Researcher: The target is a DUF2577 domain-containing protein from Clostridium, possibly just one domain of it.

Target sequence: MSKLNELIKREALSAVANSKPVNVLYGEVIQINPLIIRINQQKDYSEEFLVLTRNVTDYDVYIKKDNGEKEKHTIYNSLEKGEIVILLRVQGGQEFIVWDRRG

Starting nanobody sequence: QVQLQESGGGSVQAGGSLKLSCAASGRTFGLLTMGWFRQAPGQDREFVATIIFTGSTNYADSVKGRFTISRDNAKNTGYLQMNSLKPEDTAVYYCAATRILFTEREEDFAYWGQGTQVTVSS

Predicted complex (target, then binder):
């Protein structure tokens, strides 16, 4: 009875894992150039598996000056080694959206 | 890596329409953001439009309502439908791709096509 229950649970967990569902994960930036992120302390993912949001990249803002003209400024928000990031797994694949820093 | 090739450029009279294509090879677009930039003679390259893997789009103000970006993942091809063309739309149009969602900055795009000329006469 307990051996059968363990087998059923193991097969169910394996079936869920094989579907690679969308989930929220944490990763650590272990290298920048090229970008490498370690997920769950188990597997490193290189750039081809990662998609970045504006929250973790450089981006431009336009600030209105006193004369009404808009001036372009760049916010330098690129990732640094050692940072912890929030990841979204894209279902069905090994790709991840690097959404933002956890802090 | 991905290689990009534009097609569909040409000459058209003001008010006309053209549809540009961007074929990707080497690998699929996948999760890459695809975009179009353009450069008129003597001008800086400027953002035109982007489309991300979900189908969400963003447009430069100068083309909103006239241009439509789309992608066909099965054909690994992006498109730019250009309607109500004006002489100021005359430029070399470049297809580009990046791993960054929703960016207008050309320096964020890692992959570029060679460009296709669009000429709009009055």
């Amino acid at each position: 009875m307990s051996k059968l229950n363990e087998l059923i649970k193991r097969e169910a967990l394996s079936a869920v894992a094989n579907s690679k569902p969308v989930n929220v994960l944490y990763g650590e930036v272990i290298q920048i150039n090229p970008l490498i992120i370690r997920i769950n302390q188990q597997k490193d993912y290189s750039e081809e598996f990662l998609v970045l949001t504006r929250n973790v990249t450089d981006y431009d803002v336009y600030i209105k000056k006193d004369n009404g003209e808009k001036e372009k400024h760049t916010i330098y928000n690129s990732l640094e080694k050692g940072e912890i990031v929030i990841l979204l797994r894209v279902q069905g694949g090994q790709e991840f959206i690097v959404w933002d820093r956890r802090g | 890596q991905v290689q990009l090739q534009e097609s569909g450029g040409g000459s058209v009279q003001a008010g006309g329409s053209l549809k540009l294509s961007c074929a990707a090879s080497g690998r699929t677009f996948g999760l890459l953001t695809m975009g179009w930039f353009r450069q008129a003679p003597g001008q800086d390259r400027e953002f035109v439009a982007t489309i991300i893997f979900t189908g969400s789009t963003n447009y430069a103000d100068s083309v909103k309502g006239r241009f439509t970006i789309s992608r066909d993942n099965a054909k690994n091809t992006g498109y730019l439908q250009m309607n109500s063309l004006k002489p100021e739309d005359t430029a070399v149009y470049y297809c580009a791709a990046t791993r960054i969602l929703f960016t207008e900055r050309e320096e964020d795009f890692a992959y570029w096509g060679q460009g296709t000329q669009v000429t709009v006469s009055s």

Where is the site?

Modeller: Numbering each chain sequentially, it runs from the target's helical E47–F49 through the hydrophobic L50–L52 strand and a loop to the acidic D58–D60 strand, with T74, V90, E95 and I97 nearby. The binder's CDR3 loop lies along it, pairing backbone to backbone with target L52. All structures and binding changes here are computed predictions, not measurements.

Researcher: Is F53L with I100G bad news for the nanobody's binding?

Modeller: Yes, it is predicted to be very bad news. Binder F53, in CDR2, rests on target I97, while I100, in CDR3, covers target L52 and T57. The variant has no reliable placement. Glycine may cost hydrophobic contact and loosen the loop, but the substitutions cannot be separated. The start remains the working design.

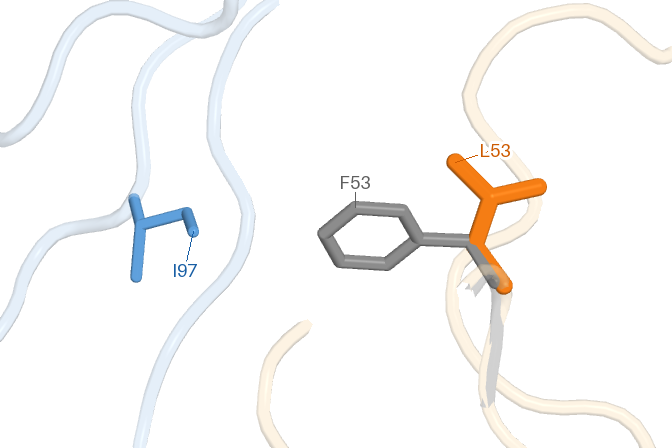
F53L near target I97, overlaid on the earlier pose, with the old side chain gray, the new one orange and target residues blue. Throughout, dashed lines are the polar contacts of just the one model drawn; the description keeps to bonds found in a majority of the models.

Researcher: Would you expect L101V with R105L to destabilise the complex?

Modeller: Yes, it is likely greatly destabilised. In CDR3, L101 lies against target V51 and T53 and pairs with the L52 backbone. Binder R105 stretches over target D58, Y59 and D60. Both side chains shorten, a positive charge disappears beside acidic residues, and no dependable pose emerges to show which matters.

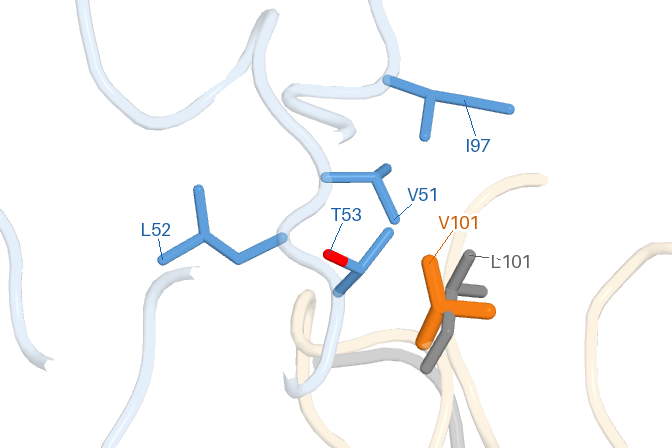
L101V overlaid on the earlier pose, with target V51, L52, T53 and I97.

Researcher: Is the design with L101M and D108N a weaker or stronger partner?

Modeller: Stronger, by prediction, and it becomes the working design. Binder M101 keeps target V51 and the L52 backbone bond, though not T53, and binder L31 leaves target V90. In CDR3, D108 only grazes target D58, whereas N108 hydrogen-bonds to its backbone. Removing a negative charge beside an aspartate plausibly helps, but neither substitution earns separate credit.

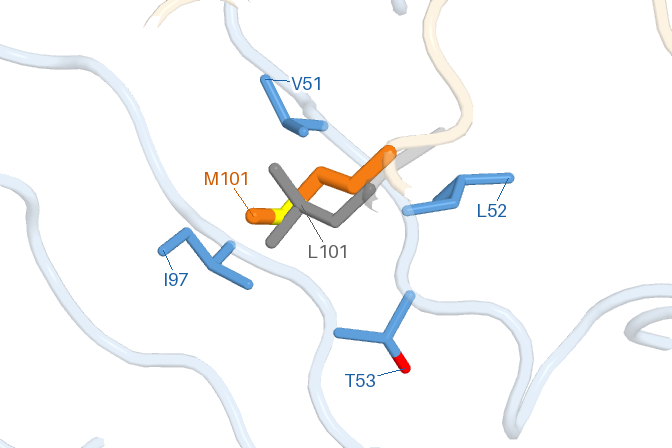
L101M with target V51, L52, T53 and I97.

Researcher: Are M101E, F102L and R105K together bad news for binding?

Modeller: Yes, the predicted loss is large, with no trustworthy pose. In the working design, M101 touches target V51, F102 brushes target R54, and R105 now forms a salt bridge with target D60 and a hydrogen bond to T74. Glutamate may suit the hydrophobic strand poorly, and lysine may not reproduce arginine's bonding.

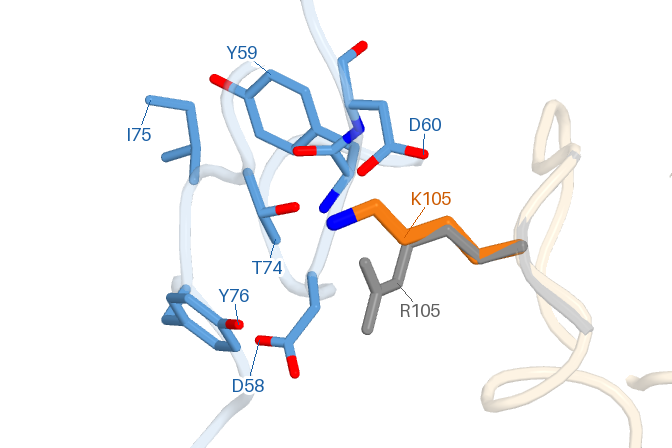
R105K overlaid on the earlier pose, with target D58, Y59, D60 and T74.

Researcher: Would you expect I100S to destabilise the complex?

Modeller: Yes, the modelled complex is less stable. Isoleucine sits against target L52 and T57, which serine scarcely reaches. A small polar side chain probably leaves that partly hydrophobic surface uncovered, and I100 stays.

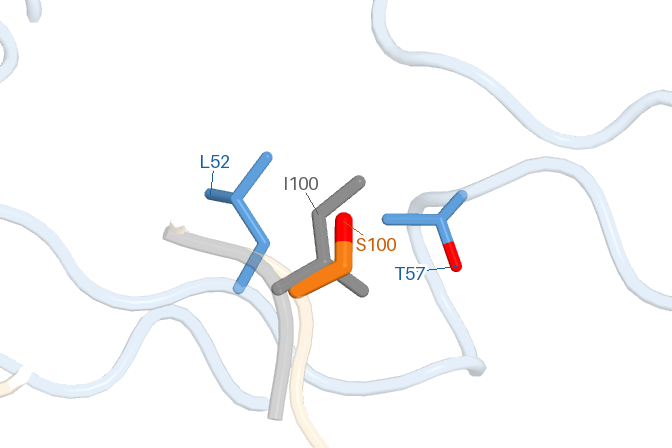
I100S with target L52 and T57.

Researcher: Do L32G, T98A and F102Y make a weaker or stronger partner?

Modeller: Stronger, the prediction suggests, and all are carried forward. In CDR1, G32 skims target V51, where L32 has no lasting contact. In CDR3, position 98 makes no steady contact either way, and Y102 brushes target R54 as phenylalanine does.

Elsewhere, binder L31 gains target I97, and binder R99 trades packing against target E47 for a hydrogen bond to the L50 backbone and a salt bridge with E95. The benefit may therefore come indirectly, from the loops settling differently.

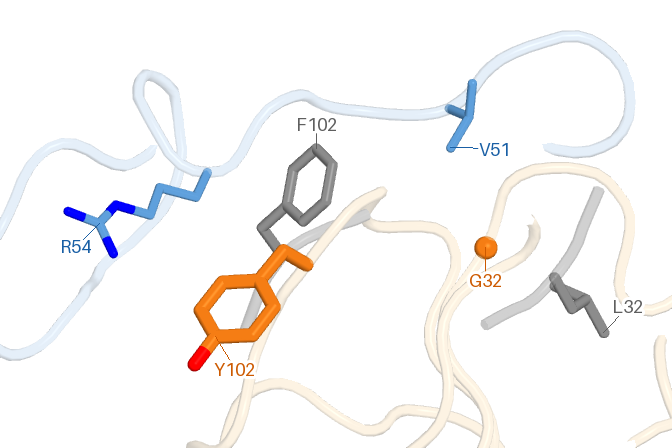
F102Y and L32G with target V51 and R54.

Researcher: Is E104D bad news for binding?

Modeller: No, it is predicted to be neither good nor bad. This CDR3 glutamate has no regular target contact. Aspartate puts its negative charge near target D60, apparently at little cost. The working design keeps E104.

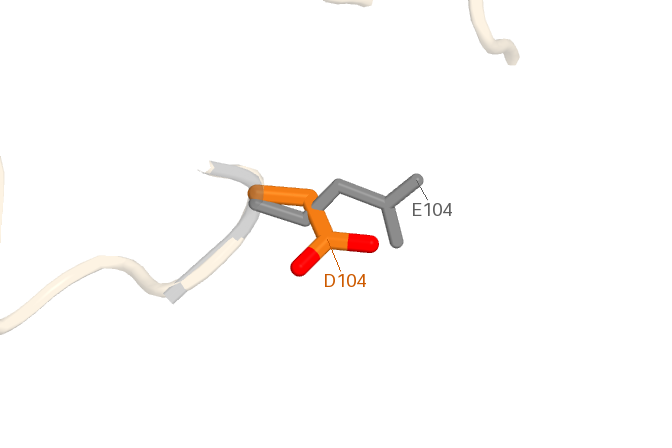
E104D, with no target residue close enough to be drawn.

Researcher: Would you expect F53L alone to destabilise the complex?

Modeller: No, it is likely stabilised, and L53 joins the working design. Binder F53 has no steady target contact by now, and neither does leucine. The change appears in CDR1, where F29 gains target F49, L50 and V51, while binder L31 gives up target V51, E95 and I97. An aromatic ring suits that hydrophobic patch, though the contacts do not show how leucine brings this about. It also casts suspicion on I100G in the earlier pairing, albeit in a different background.

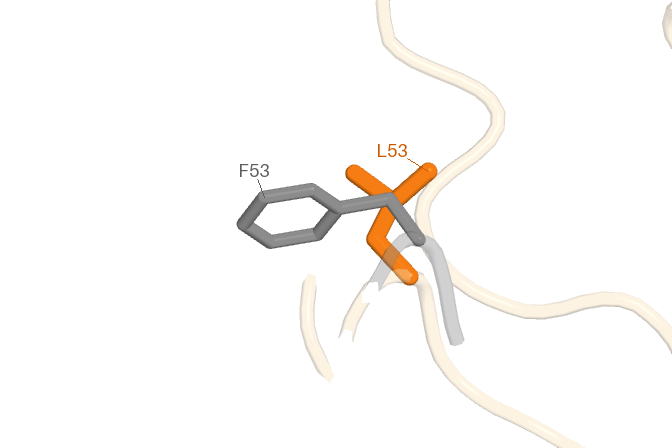
F53L, with no target residue near enough to be shown.

Researcher: Is the M101S design a weaker or stronger partner?

Modeller: Weaker, as modelled, so M101 stays. Serine preserves the backbone hydrogen bond with target L52 but loses the contact methionine now makes with T53. Backbone pairing seems to work best with a longer, nonpolar side chain lying alongside.

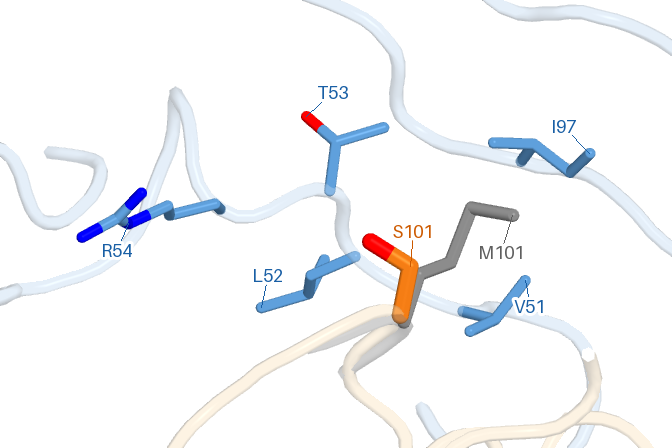
M101S with target V51, L52, T53, R54 and I97.

Researcher: Is R99K with Y102D bad news for binding?

Modeller: Yes, predicted binding falls. Binder K99 keeps the backbone bond with target L52 but loses arginine's packing against E48. Binder D102 replaces tyrosine's current packing against target R54 with a backbone hydrogen bond and a salt bridge, and binder E104 also pairs with R54. These charge pairs may not repay the lost packing, and neither substitution is kept.

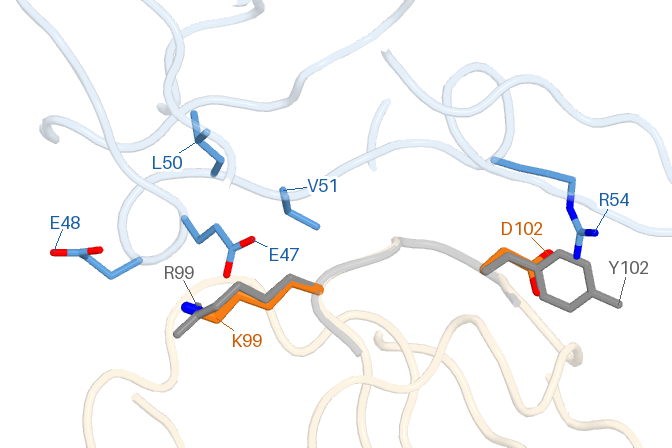
R99K and Y102D with target E47, E48, L50, V51 and R54.

Researcher: Would you expect R99M to destabilise the complex?

Modeller: Yes, a large destabilisation is expected. The backbone bond with target L52 survives, but contact with E48 goes. Binder F29 also loses target L50, although I100 gains target L52. Since lysine loses E48 too, yet its design suffers less, positive charge near this acidic helix may matter. The accompanying Y102D makes that comparison imperfect.

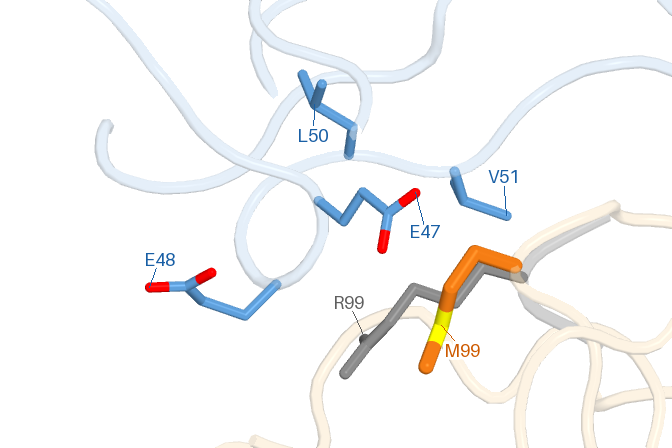
R99M with target E47, E48, L50 and V51.

Researcher: Is the R105N design a weaker or stronger partner?

Modeller: Much weaker, according to the prediction. Arginine spans target D58, Y59 and D60, with its salt bridge to D60 and hydrogen bond to T74. Asparagine only grazes D58 and D60. Being short and neutral, it seems to forfeit both reach and charge pairing.

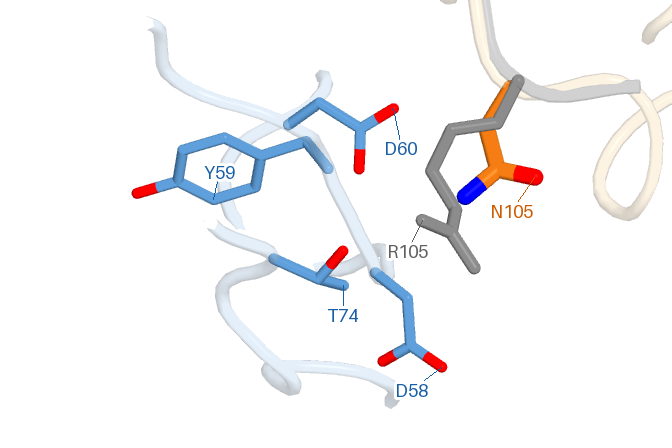
R105N with target D58, Y59, D60 and T74.

Researcher: Is R105H with N108Y bad news for binding?

Modeller: Yes, computed binding weakens. Binder H105 touches target D58 and D60 and hydrogen-bonds to D60, but loses Y59, T74 and the salt bridge. Binder Y108 retains the bond to the target D58 backbone and adds packing against T57 and D58. Binder I100 gains target L52, while E104 approaches the like-charged target D60. Losing arginine plausibly outweighs the gains, though tyrosine's own effect is unknown.

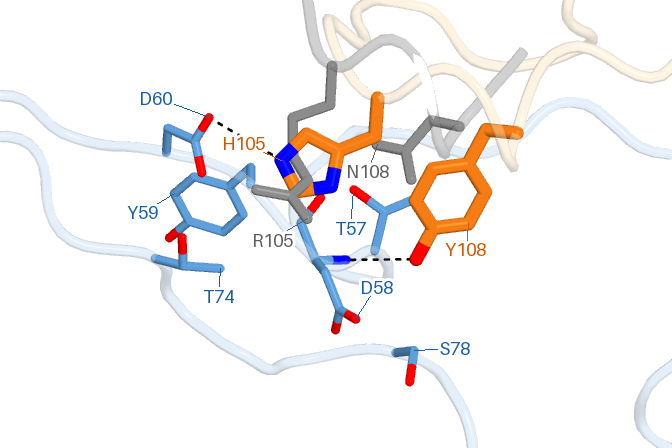
R105H and N108Y with target T57, D58, Y59, D60 and T74.

Researcher: Would you expect R105L alone to destabilise the complex?

Modeller: Yes, it is likely destabilised. Leucine still covers target D58, Y59 and D60, and binder I100 gains target L52, but the salt bridge and T74 hydrogen bond vanish. The loss is smaller than with asparagine, suggesting that arginine contributes through both its packing and its charged tip. R105 stays.

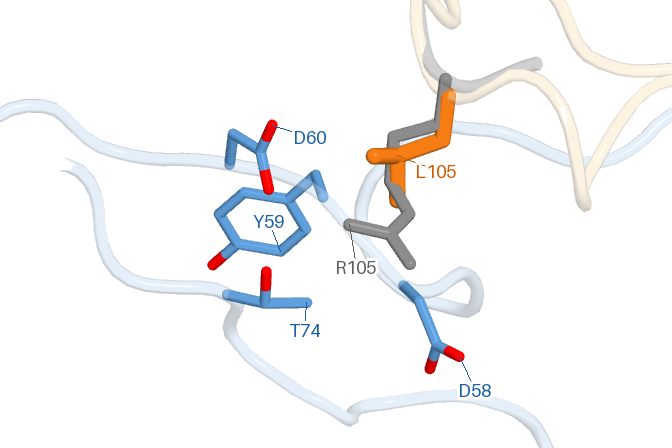
R105L with target D58, Y59, D60 and T74.

Researcher: Does I100G with R105L make a weaker or stronger partner?

Modeller: Far weaker in the prediction, with no reliable placement. Glycine removes the side chain resting on target T57, and leucine cannot make arginine's bonds to target D60 and T74. Because R105L alone costs less in the same working design, I100G appears to add harm, perhaps through lost packing or a floppier loop.

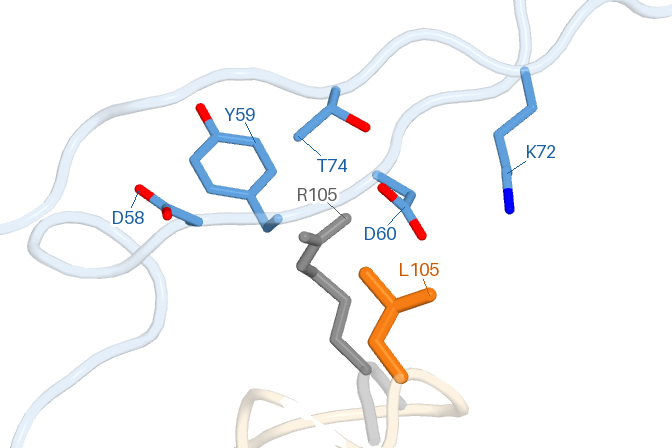
R105L overlaid on the earlier pose, with target D58, Y59, D60, K72 and T74.

Researcher: Is I100T bad news for binding?

Modeller: Yes, predicted binding drops sharply, so isoleucine stays. Threonine contacts target L52 in place of T57. Its polarity may be unwelcome, as with serine, but the contacts do not explain why the loss exceeds serine's in an earlier working design.

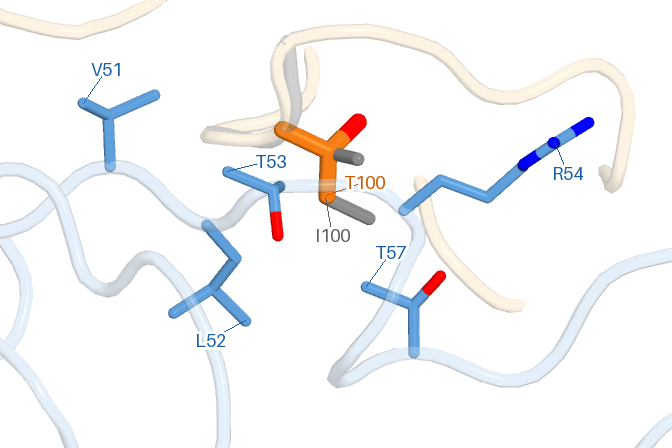
I100T with target V51, L52, T53, R54 and T57.

Researcher: Which design is best overall?

Modeller: The one carrying L32G, F53L, T98A, L101M, F102Y and D108N. It is predicted to bind far better than the start, with a confidently modelled interface.

Its sequence: QVQLQESGGGSVQAGGSLKLSCAASGRTFGLGTMGWFRQAPGQDREFVATIILTGSTNYADSVKGRFTISRDNAKNTGYLQMNSLKPEDTAVYYCAAARIMYTEREENFAYWGQGTQVTVSS

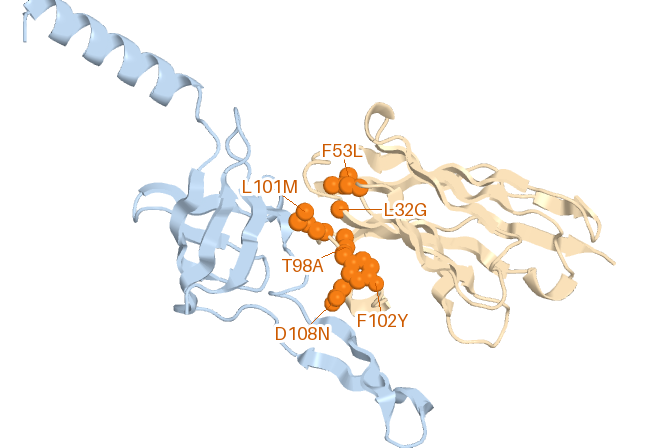
The whole final complex, with the target pale blue, the binder pale orange and side chains that differ from the start as orange spheres.

Researcher: What does this target want from a binder?

Modeller: The predictions favour a CDR3 that pairs with the target L52 backbone through positions 99 and 101, with an arginine at each acidic end of the site: R99 against target E48, and R105 across target D58–D60, bonding to D60 and T74.

Between them, they favour substantial hydrophobic or aromatic side chains, with I100 on target T57, M101 on target T53 and Y102 on target R54. Neutral N108 bonds to the target D58 backbone, although M101, Y102 and N108 each arrive with other substitutions. In CDR1, R27 lies against target E48 and F49, and aromatic F29 covers target F49–V51, V90 and E95, apparently helped indirectly by binder L53.

They argue against replacing either CDR3 arginine, putting small or polar residues at binder positions 100 or 101, or assuming that new salt bridges will make up for lost packing.